The starting design is a minibinder of 89 residues, modelled against an IS110 family transposase from Actinomycetes. All structures and binding effects described here are predicted by computer, and none has been measured.

Target sequence: MAMDRVIIGAVPHKLSVTIEARDSREILRATGRFGTDARSHRQLLQVARQWPERIWAVDGANGIGRPLTQRLLAEGERVLDVLAKLAARAGQGRP

Starting design: MVKSASEILEEMNNASPEEAKKIFDKYMDSLKKEIPKEEFEKFEASIKKEGVSPREAFLALYAAIGASGEGLVLEVDEDGNLKLVRKSQ

Structure prediction before any mutation:
Amino acid sequence: MAMDRVIIGAVPHKLSVTIEARDSREILRATGRFGTDARSHRQLLQVARQWPERIWAVDGANGIGRPLTQRLLAEGERVLDVLAKLAARAGQGRP
Amino acid sequence: MVKSASEILEEMNNASPEEAKKIFDKYMDSLKKEIPKEEFEKFEASIKKEGVSPREAFLALYAAIGASGEGLVLEVDEDGNLKLVRKSQ
């Protein structure tokens, strides 16, 4: 059976990483919040391994998300540098 | 009148690769005006590096915005501009 690639949106915060994993049909496969310590990172990777075809979309991969990105790359993961928080500021919410 | 991110992704899915690229570029042009040029260029560079399709690039942005926890979604307004809209409670 061919597996669709899962996109794992990942937003680093000061003490946590939040994720939203969606498949190619945009179906939400998982959400989560993980600590930033080594044990929490291993748990995050354990979740991600359920999707053999995957790519991470990390907010601020070369800024606040650089530590997460570097760990992912060291593990052989693929990472996109996305601009989720900047887009949120630019979009200016309308109630 | 207003298009959701799901509708945009379906539009790309029903289009040829060339048309999906045009759709992506159209929506990114509106977002591009609102974001520092250097940050948008980093996004474009990572798309090329990883070789993802225009549809996958849009999905990646959508998933990351969802993961932000801000209750934001992507929509296209009546003027055809891509917007982030708060849907949080």
């Amino acid at each position: 059976m061919a597996m669709d690639r899962v996109i794992i949106g990942a937003v680093p915060h000061k003490l946590s990483v939040t994720i939203e994993a969606r498949d190619s049909r945009e179906i939400l496969r998982a959400t989560g919040r993980f600590g930033t310590d080594a044990r929490s990172h291993r748990q995050l990777l354990q979740v991600a391994r359920q999707w053999p075809e995957r790519i991470w979309a990390v907010d601020g991969a070369n800024g606040i998300g650089r530590p997460l990105t570097q760990r992912l790359l060291a593990e052989g993961e693929r990472v996109l540098d996305v601009l989720a928080k900047l887009a949120a500021r630019a979009g200016q919410g309308r109630p | 009148m207003v298009k959701s991110a799901s509708e945009i992704l379906e539009e790309m899915n029903n289009a040829s690769p060339e048309e999906a690229k045009k759709i992506f570029d159209k929506y990114m042009d509106s977002l591009k005006k609102e974001i520092p040029k250097e940050e948008f260029e980093k996004f474009e560079a990572s798309i090329k590096k990883e070789g993802v399709s225009p549809r996958e690039a849009f999905l990646a942005l959508y998933a990351a915005i969802g993961a932000s926890g801000e209750g934001l979604v992507l929509e296209v307004d009546e003027d055809g501009n891509l917007k982030l809209v708060r849907k949080s409670q």

The binder's fourth helix lies across the target's strands, with Leu59 and Ala60 against target Ile7, Ala64 against Val82, and Ala67 against Val11, Ile19 and Glu20. From the third helix, Phe43 covers target Val82 and Leu83, and Ser46 hydrogen-bonds to the backbone of Asp81. Binder Glu50 and Glu56 form salt bridges with target Arg78 and Arg5, respectively. Each mutant is compared with the template, the best design up to that point, and its substitutions are kept only if it does better.

A5I leaves predicted binding about the same. Binder Ala5 only grazes target Glu26, and isoleucine finds no lasting partner, so the extra hydrophobic surface seems to go unused.

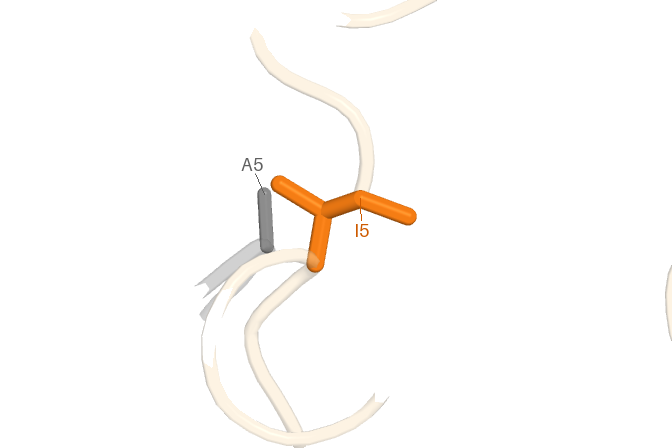
A5I, with no target residue near enough to draw; close-ups show the old side chain in gray, the new one in orange and target residues in blue. Dashes in these pictures mark polar contacts in a single prediction; some don't hold up in repeat predictions, and the text doesn't count them.

I47T+V52A+A60V+L72M is predicted to weaken binding greatly, and no reliable bound arrangement emerges. In the template, Ile47 and Val52 lie by target Leu80, Ala60 meets Ile7 and Leu72 meets Ala88. Less hydrophobic cover for Leu80 or crowding by the branched Val60 could be responsible, but these effects cannot be separated.

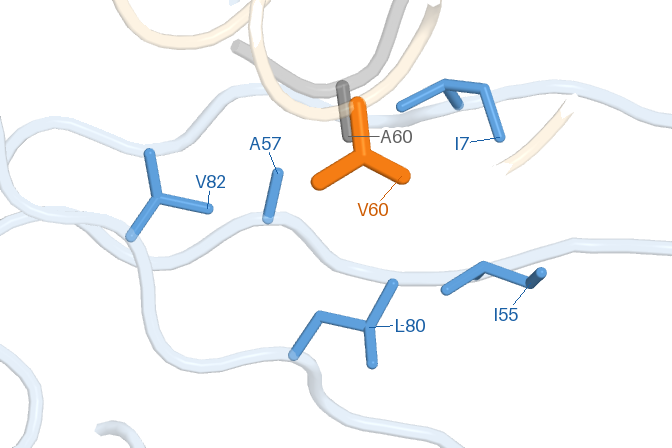
A60V with target Ile7, Ile55, Ala57, Leu80 and Val82.

With E34M+E50S+V52P+A60G, the modelled interface deteriorates. Ser50 hydrogen-bonds to the backbone of target Val79, but gives up the salt bridge to Arg78 and the packing against Ile55 and Leu80. Pro52 and Gly60 loosen the hold on target Leu80 and Ile7, while Met34 stays peripheral. A new hydrogen bond apparently cannot repay these combined losses.

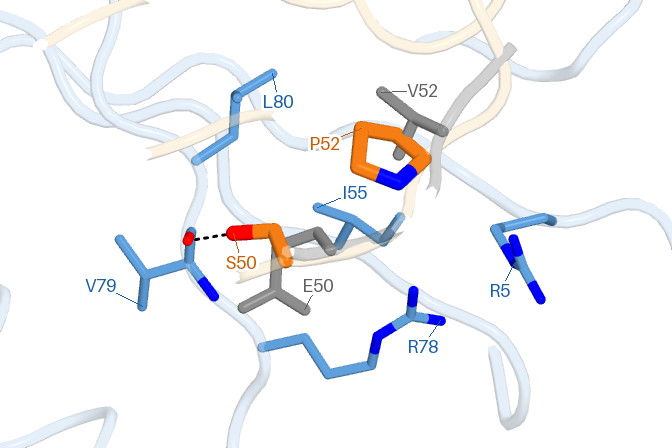
E50S and V52P with target Arg5, Ile55, Arg78, Val79 and Leu80.

Predicted affinity decreases sharply for V52L+A67L+L84M+R86E, whose position on the target is uncertain. Binder Ala67 normally sits close enough to the strands for its backbone to hydrogen-bond with target Thr18, so leucine may be too bulky there. The substitutions facing target Leu80, Ala87 and Gln92 could also contribute.

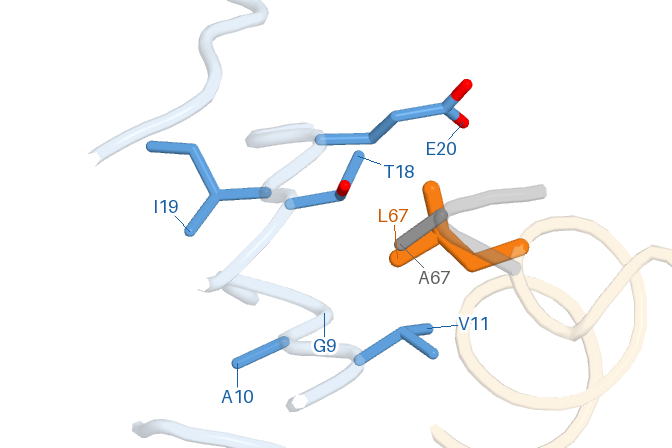
A67L with target Gly9, Ala10, Val11, Thr18, Ile19 and Glu20.

A5M+L9N+E39K+L84R is predicted to diminish binding. Asn9 adds a hydrogen bond to target Glu26, Met5 still only brushes that residue, and Lys39 keeps the contact with Leu86. However, Arg84 loses leucine's contact with target Ala87, and binder Ala64 slips off Val82. Placing a charge opposite a small nonpolar residue is one plausible cost.

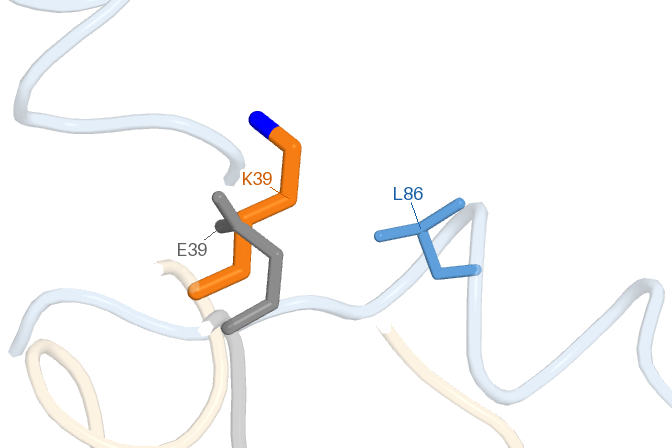
E39K with target Leu86.

For I47L+E56Q+L61I+A67M, predicted binding is much weaker, and the complex cannot be modelled with confidence. Neutral Gln56 cannot reproduce the salt bridge to target Arg5, and Met67 again puts a long side chain where alanine fits closely. Either might matter, as might the reshaped side chains beside target Leu80 and Leu83.

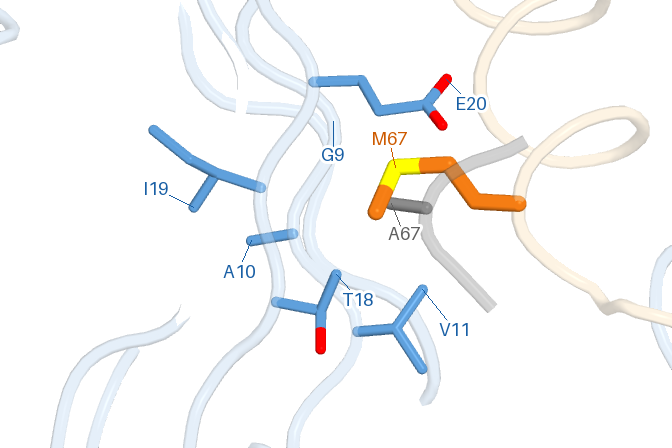
A67M with target Gly9, Ala10, Val11, Thr18, Ile19 and Glu20.

E34D makes no appreciable difference to predicted affinity. Both acids make only glancing contact with target Ala90, so shortening the side chain appears to sacrifice little.

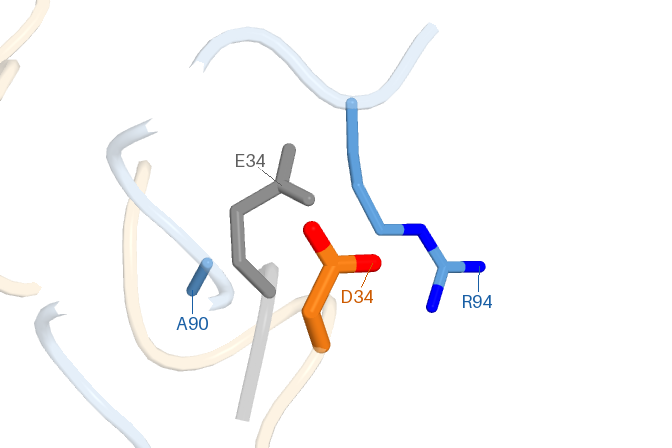
E34D with target Ala90 and Arg94.

N13E+E39S+A63T+E70L is predicted to strengthen binding, and this mutant becomes the template. Ala63 scarcely reached the strands, whereas Thr63 rests against target Ile7, Glu20 and Arg22. With a methyl and a hydroxyl, threonine seems suited to this partly nonpolar, partly charged patch. Binder Leu59 also gains contact with target Ser24. Glu13 has no steady partner, Ser39 eases away from target Leu86, and Leu70 just reaches Ala88. Thr63 is the likeliest contributor, although it is not tested alone.

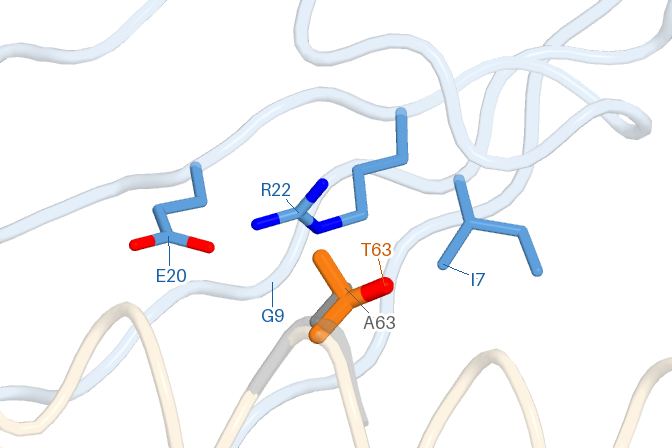
A63T with target Ile7, Gly9, Glu20 and Arg22.

The modelled interface deteriorates markedly with F40K+R55M+L70E+L84I, and the binder sits differently. Arg55 had hydrogen-bonded to the backbone of target Ser24, which methionine's side chain cannot do; Met55 instead lies against Val11, His13 and Thr18. Glu70 pairs with target Lys85, while Lys40 and Ile84 make little or no contact. The new interactions belong to another arrangement and evidently do not compensate for the old one.

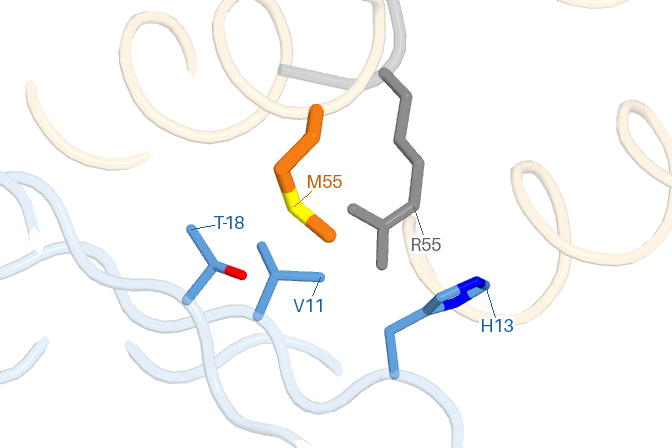
R55M with target Val11, His13 and Thr18, with the old binder overlaid on the new pose.

K37E+F40V+Y62K+T63I has essentially no net effect on predicted binding. Lys62 trades tyrosine's packing against target Arg22 for a salt bridge with Glu26. Ile63 keeps target Ile7 and Arg22 but loses Glu20, and binder Ala67 loses its hydrogen bond to Thr18 and its contact with Ile19. Binder positions 37 and 40 remain marginal. Gains and losses may cancel, and the template stays.

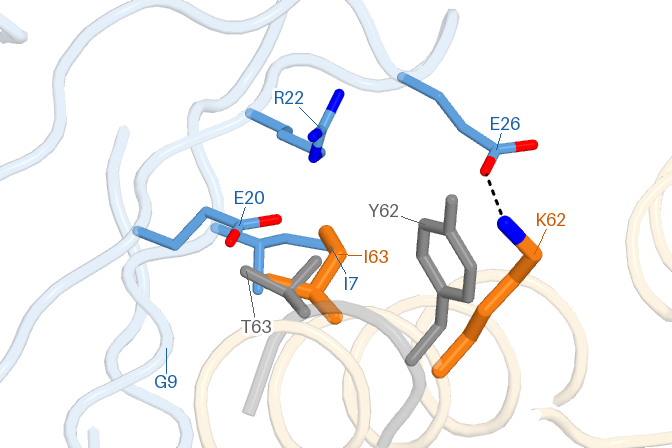
T63I and Y62K with target Ile7, Gly9, Glu20, Arg22 and Glu26.

Predicted affinity decreases steeply with F43V+E56W+T63A+G66N, leaving no dependable model of the complex. Val43 offers less surface to cover target Val82 and Leu83, Trp56 has no charge to pair with Arg5, and Ala63 undoes the threonine substitution. Asn66 also adds bulk near target Glu20. With so much disturbed, no single cause stands out.

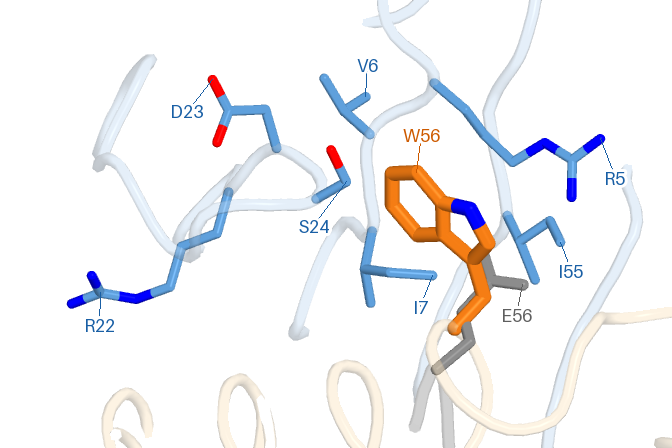
E56W with target Arg5, Val6, Ile7, Arg22, Asp23, Ser24 and Ile55.

E34M+S46I+T63A+A64S is predicted to diminish binding substantially. Ile46 stays against target Leu80 and Asp81 but lacks the hydroxyl that bonded to the Asp81 backbone. Ala63 retreats from target Ile7 and Glu20, binder Ala60 also loses Ile7, and Ser64 sets a polar group against nonpolar Val82. A new hydrogen bond from the Met34 backbone to target Arg89 seems poor compensation.

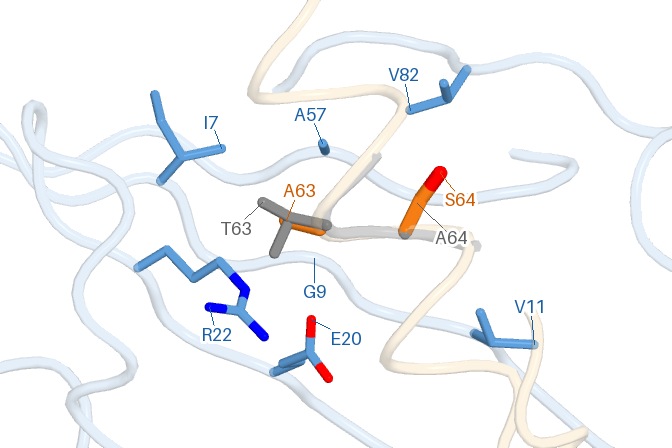
A64S and T63A with target Ile7, Gly9, Val11, Glu20, Arg22, Ala57 and Val82.

With S6K+E50S+T63A+G66P, predicted binding is far weaker. Lys6 loses serine's hydrogen bond to target Glu26, Ser50 forfeits both the salt bridge and the backbone hydrogen bond to Arg78, and Ala63 retains only Ile7. Proline tends to distort helices, so Pro66 may explain why neighboring Ala67 no longer bonds to target Thr18.

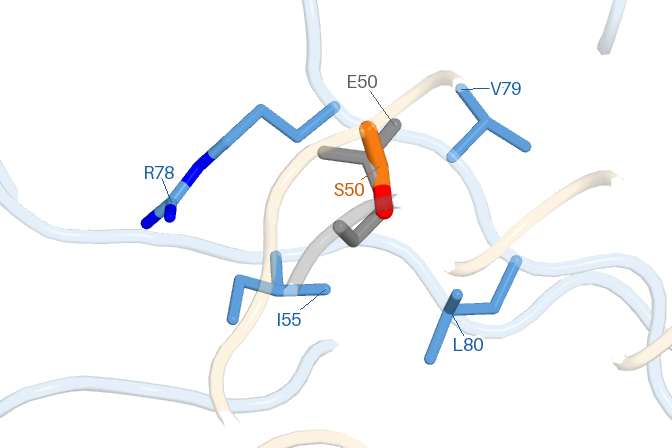
E50S with target Ile55, Arg78, Val79 and Leu80.

I35V leaves the modelled interface about as good as before. The shorter valine keeps target Leu86 and releases Leu83, which binder Leu31 now contacts. A neighbor can apparently make up for this small trim.

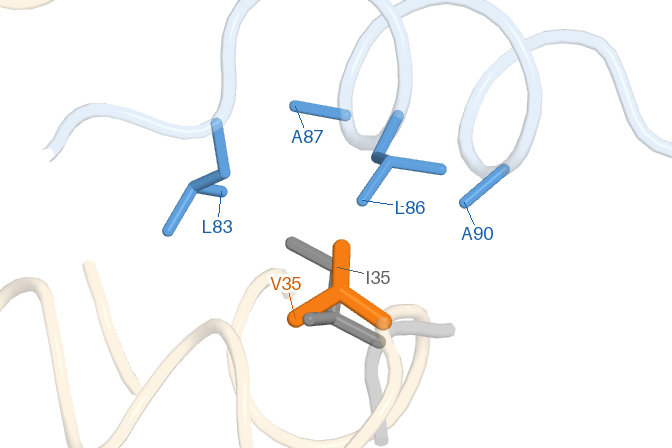
I35V with target Leu83, Leu86, Ala87 and Ala90.

T63L+A64L+A67H+L84V is predicted to weaken binding considerably. The larger residues do reach more of the target: Leu63 adds Gly9, Leu64 extends to Gly9, Ala57, Val58 and Asp59, and His67 hydrogen-bonds to Thr18 and Glu20. Val84 shifts from target Ala87 to Leu86 and Ala90. Yet binder Glu50, Tyr62 and Ser68 lose their packing against Ile55, Arg22 and Val11, respectively. The added bulk may keep the helix from seating properly, a reminder that more contact need not mean a better fit.

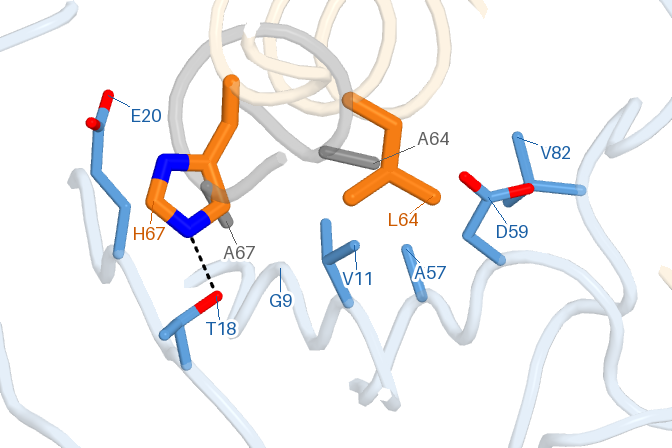
A64L and A67H with target Gly9, Val11, Thr18, Glu20, Ala57, Asp59 and Val82.

Predicted affinity decreases for L9M+A60I+L61I+A64V. Met9 preserves the contact with target Glu26, while Ile60 gains Leu80, Ile61 engages Leu83, and Val64 gains Ala57 and Asp59. Elsewhere, binder Glu50 loses packing against target Arg78 and Ile65 leaves Ala84. The contacts do not fully explain the decline, though these branched side chains may fit the helix face less well.

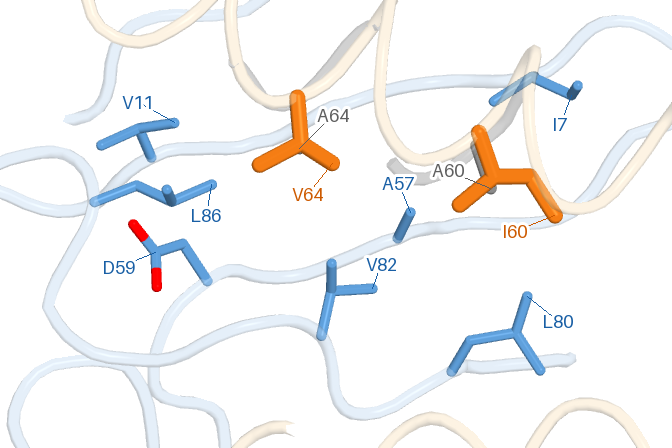
A64V and A60I with target Ile7, Val11, Ala57, Asp59, Leu80, Val82 and Leu86.

Y62K on its own is predicted to boost binding and is carried forward. Tyrosine's packing against target Arg22 gives way to a salt bridge with Glu26, which apparently outweighs the nearby positive charge of Arg22. Binder Ala67 also gains a backbone hydrogen bond to target Glu20. This suggests that the companion substitutions in the earlier Lys62 mutant masked its benefit.

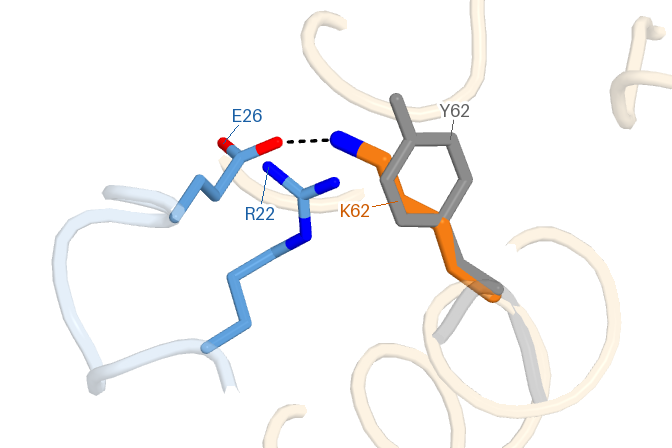
Y62K with target Arg22 and Glu26.

The best design overall is therefore N13E+E39S+Y62K+A63T+E70L. Its interface is modelled with confidence, and its predicted binding is much stronger than that of the starting design.

Final design: MVKSASEILEEMENASPEEAKKIFDKYMDSLKKEIPKESFEKFEASIKKEGVSPREAFLALKTAIGASGLGLVLEVDEDGNLKLVRKSQ

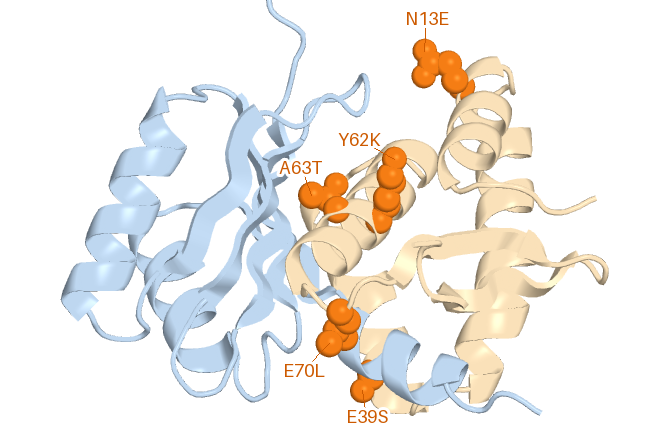
The whole final complex, with the target in pale blue, the binder in pale orange and side chains that differ from the start as orange spheres.

Against this target, the predictions favor a helix seated closely on the strands. That means alanine at binder positions 60, 64 and 67, threonine at 63 facing target Ile7, Glu20 and Arg22, and lysine at 62 to pair with Glu26. Around this core, they favor keeping the acids Glu50 and Glu56 for target Arg78 and Arg5, the hydrogen-bond donors Ser6, Ser46 and Arg55 for Glu26, Asp81 and Ser24, and the hydrophobic Phe43, Val52 and Leu84 for Val82, Leu83, Leu80 and Ala87. Peripheral binder positions 5, 34 and 35 tolerate modest changes without predicted gain. The models argue against enlarging the close-fitting alanines, putting proline in that helix, or removing salt bridges and hydrogen bonds to the target's backbone. Most of these warnings rest on combined substitutions, and only Lys62 shows a predicted benefit in isolation.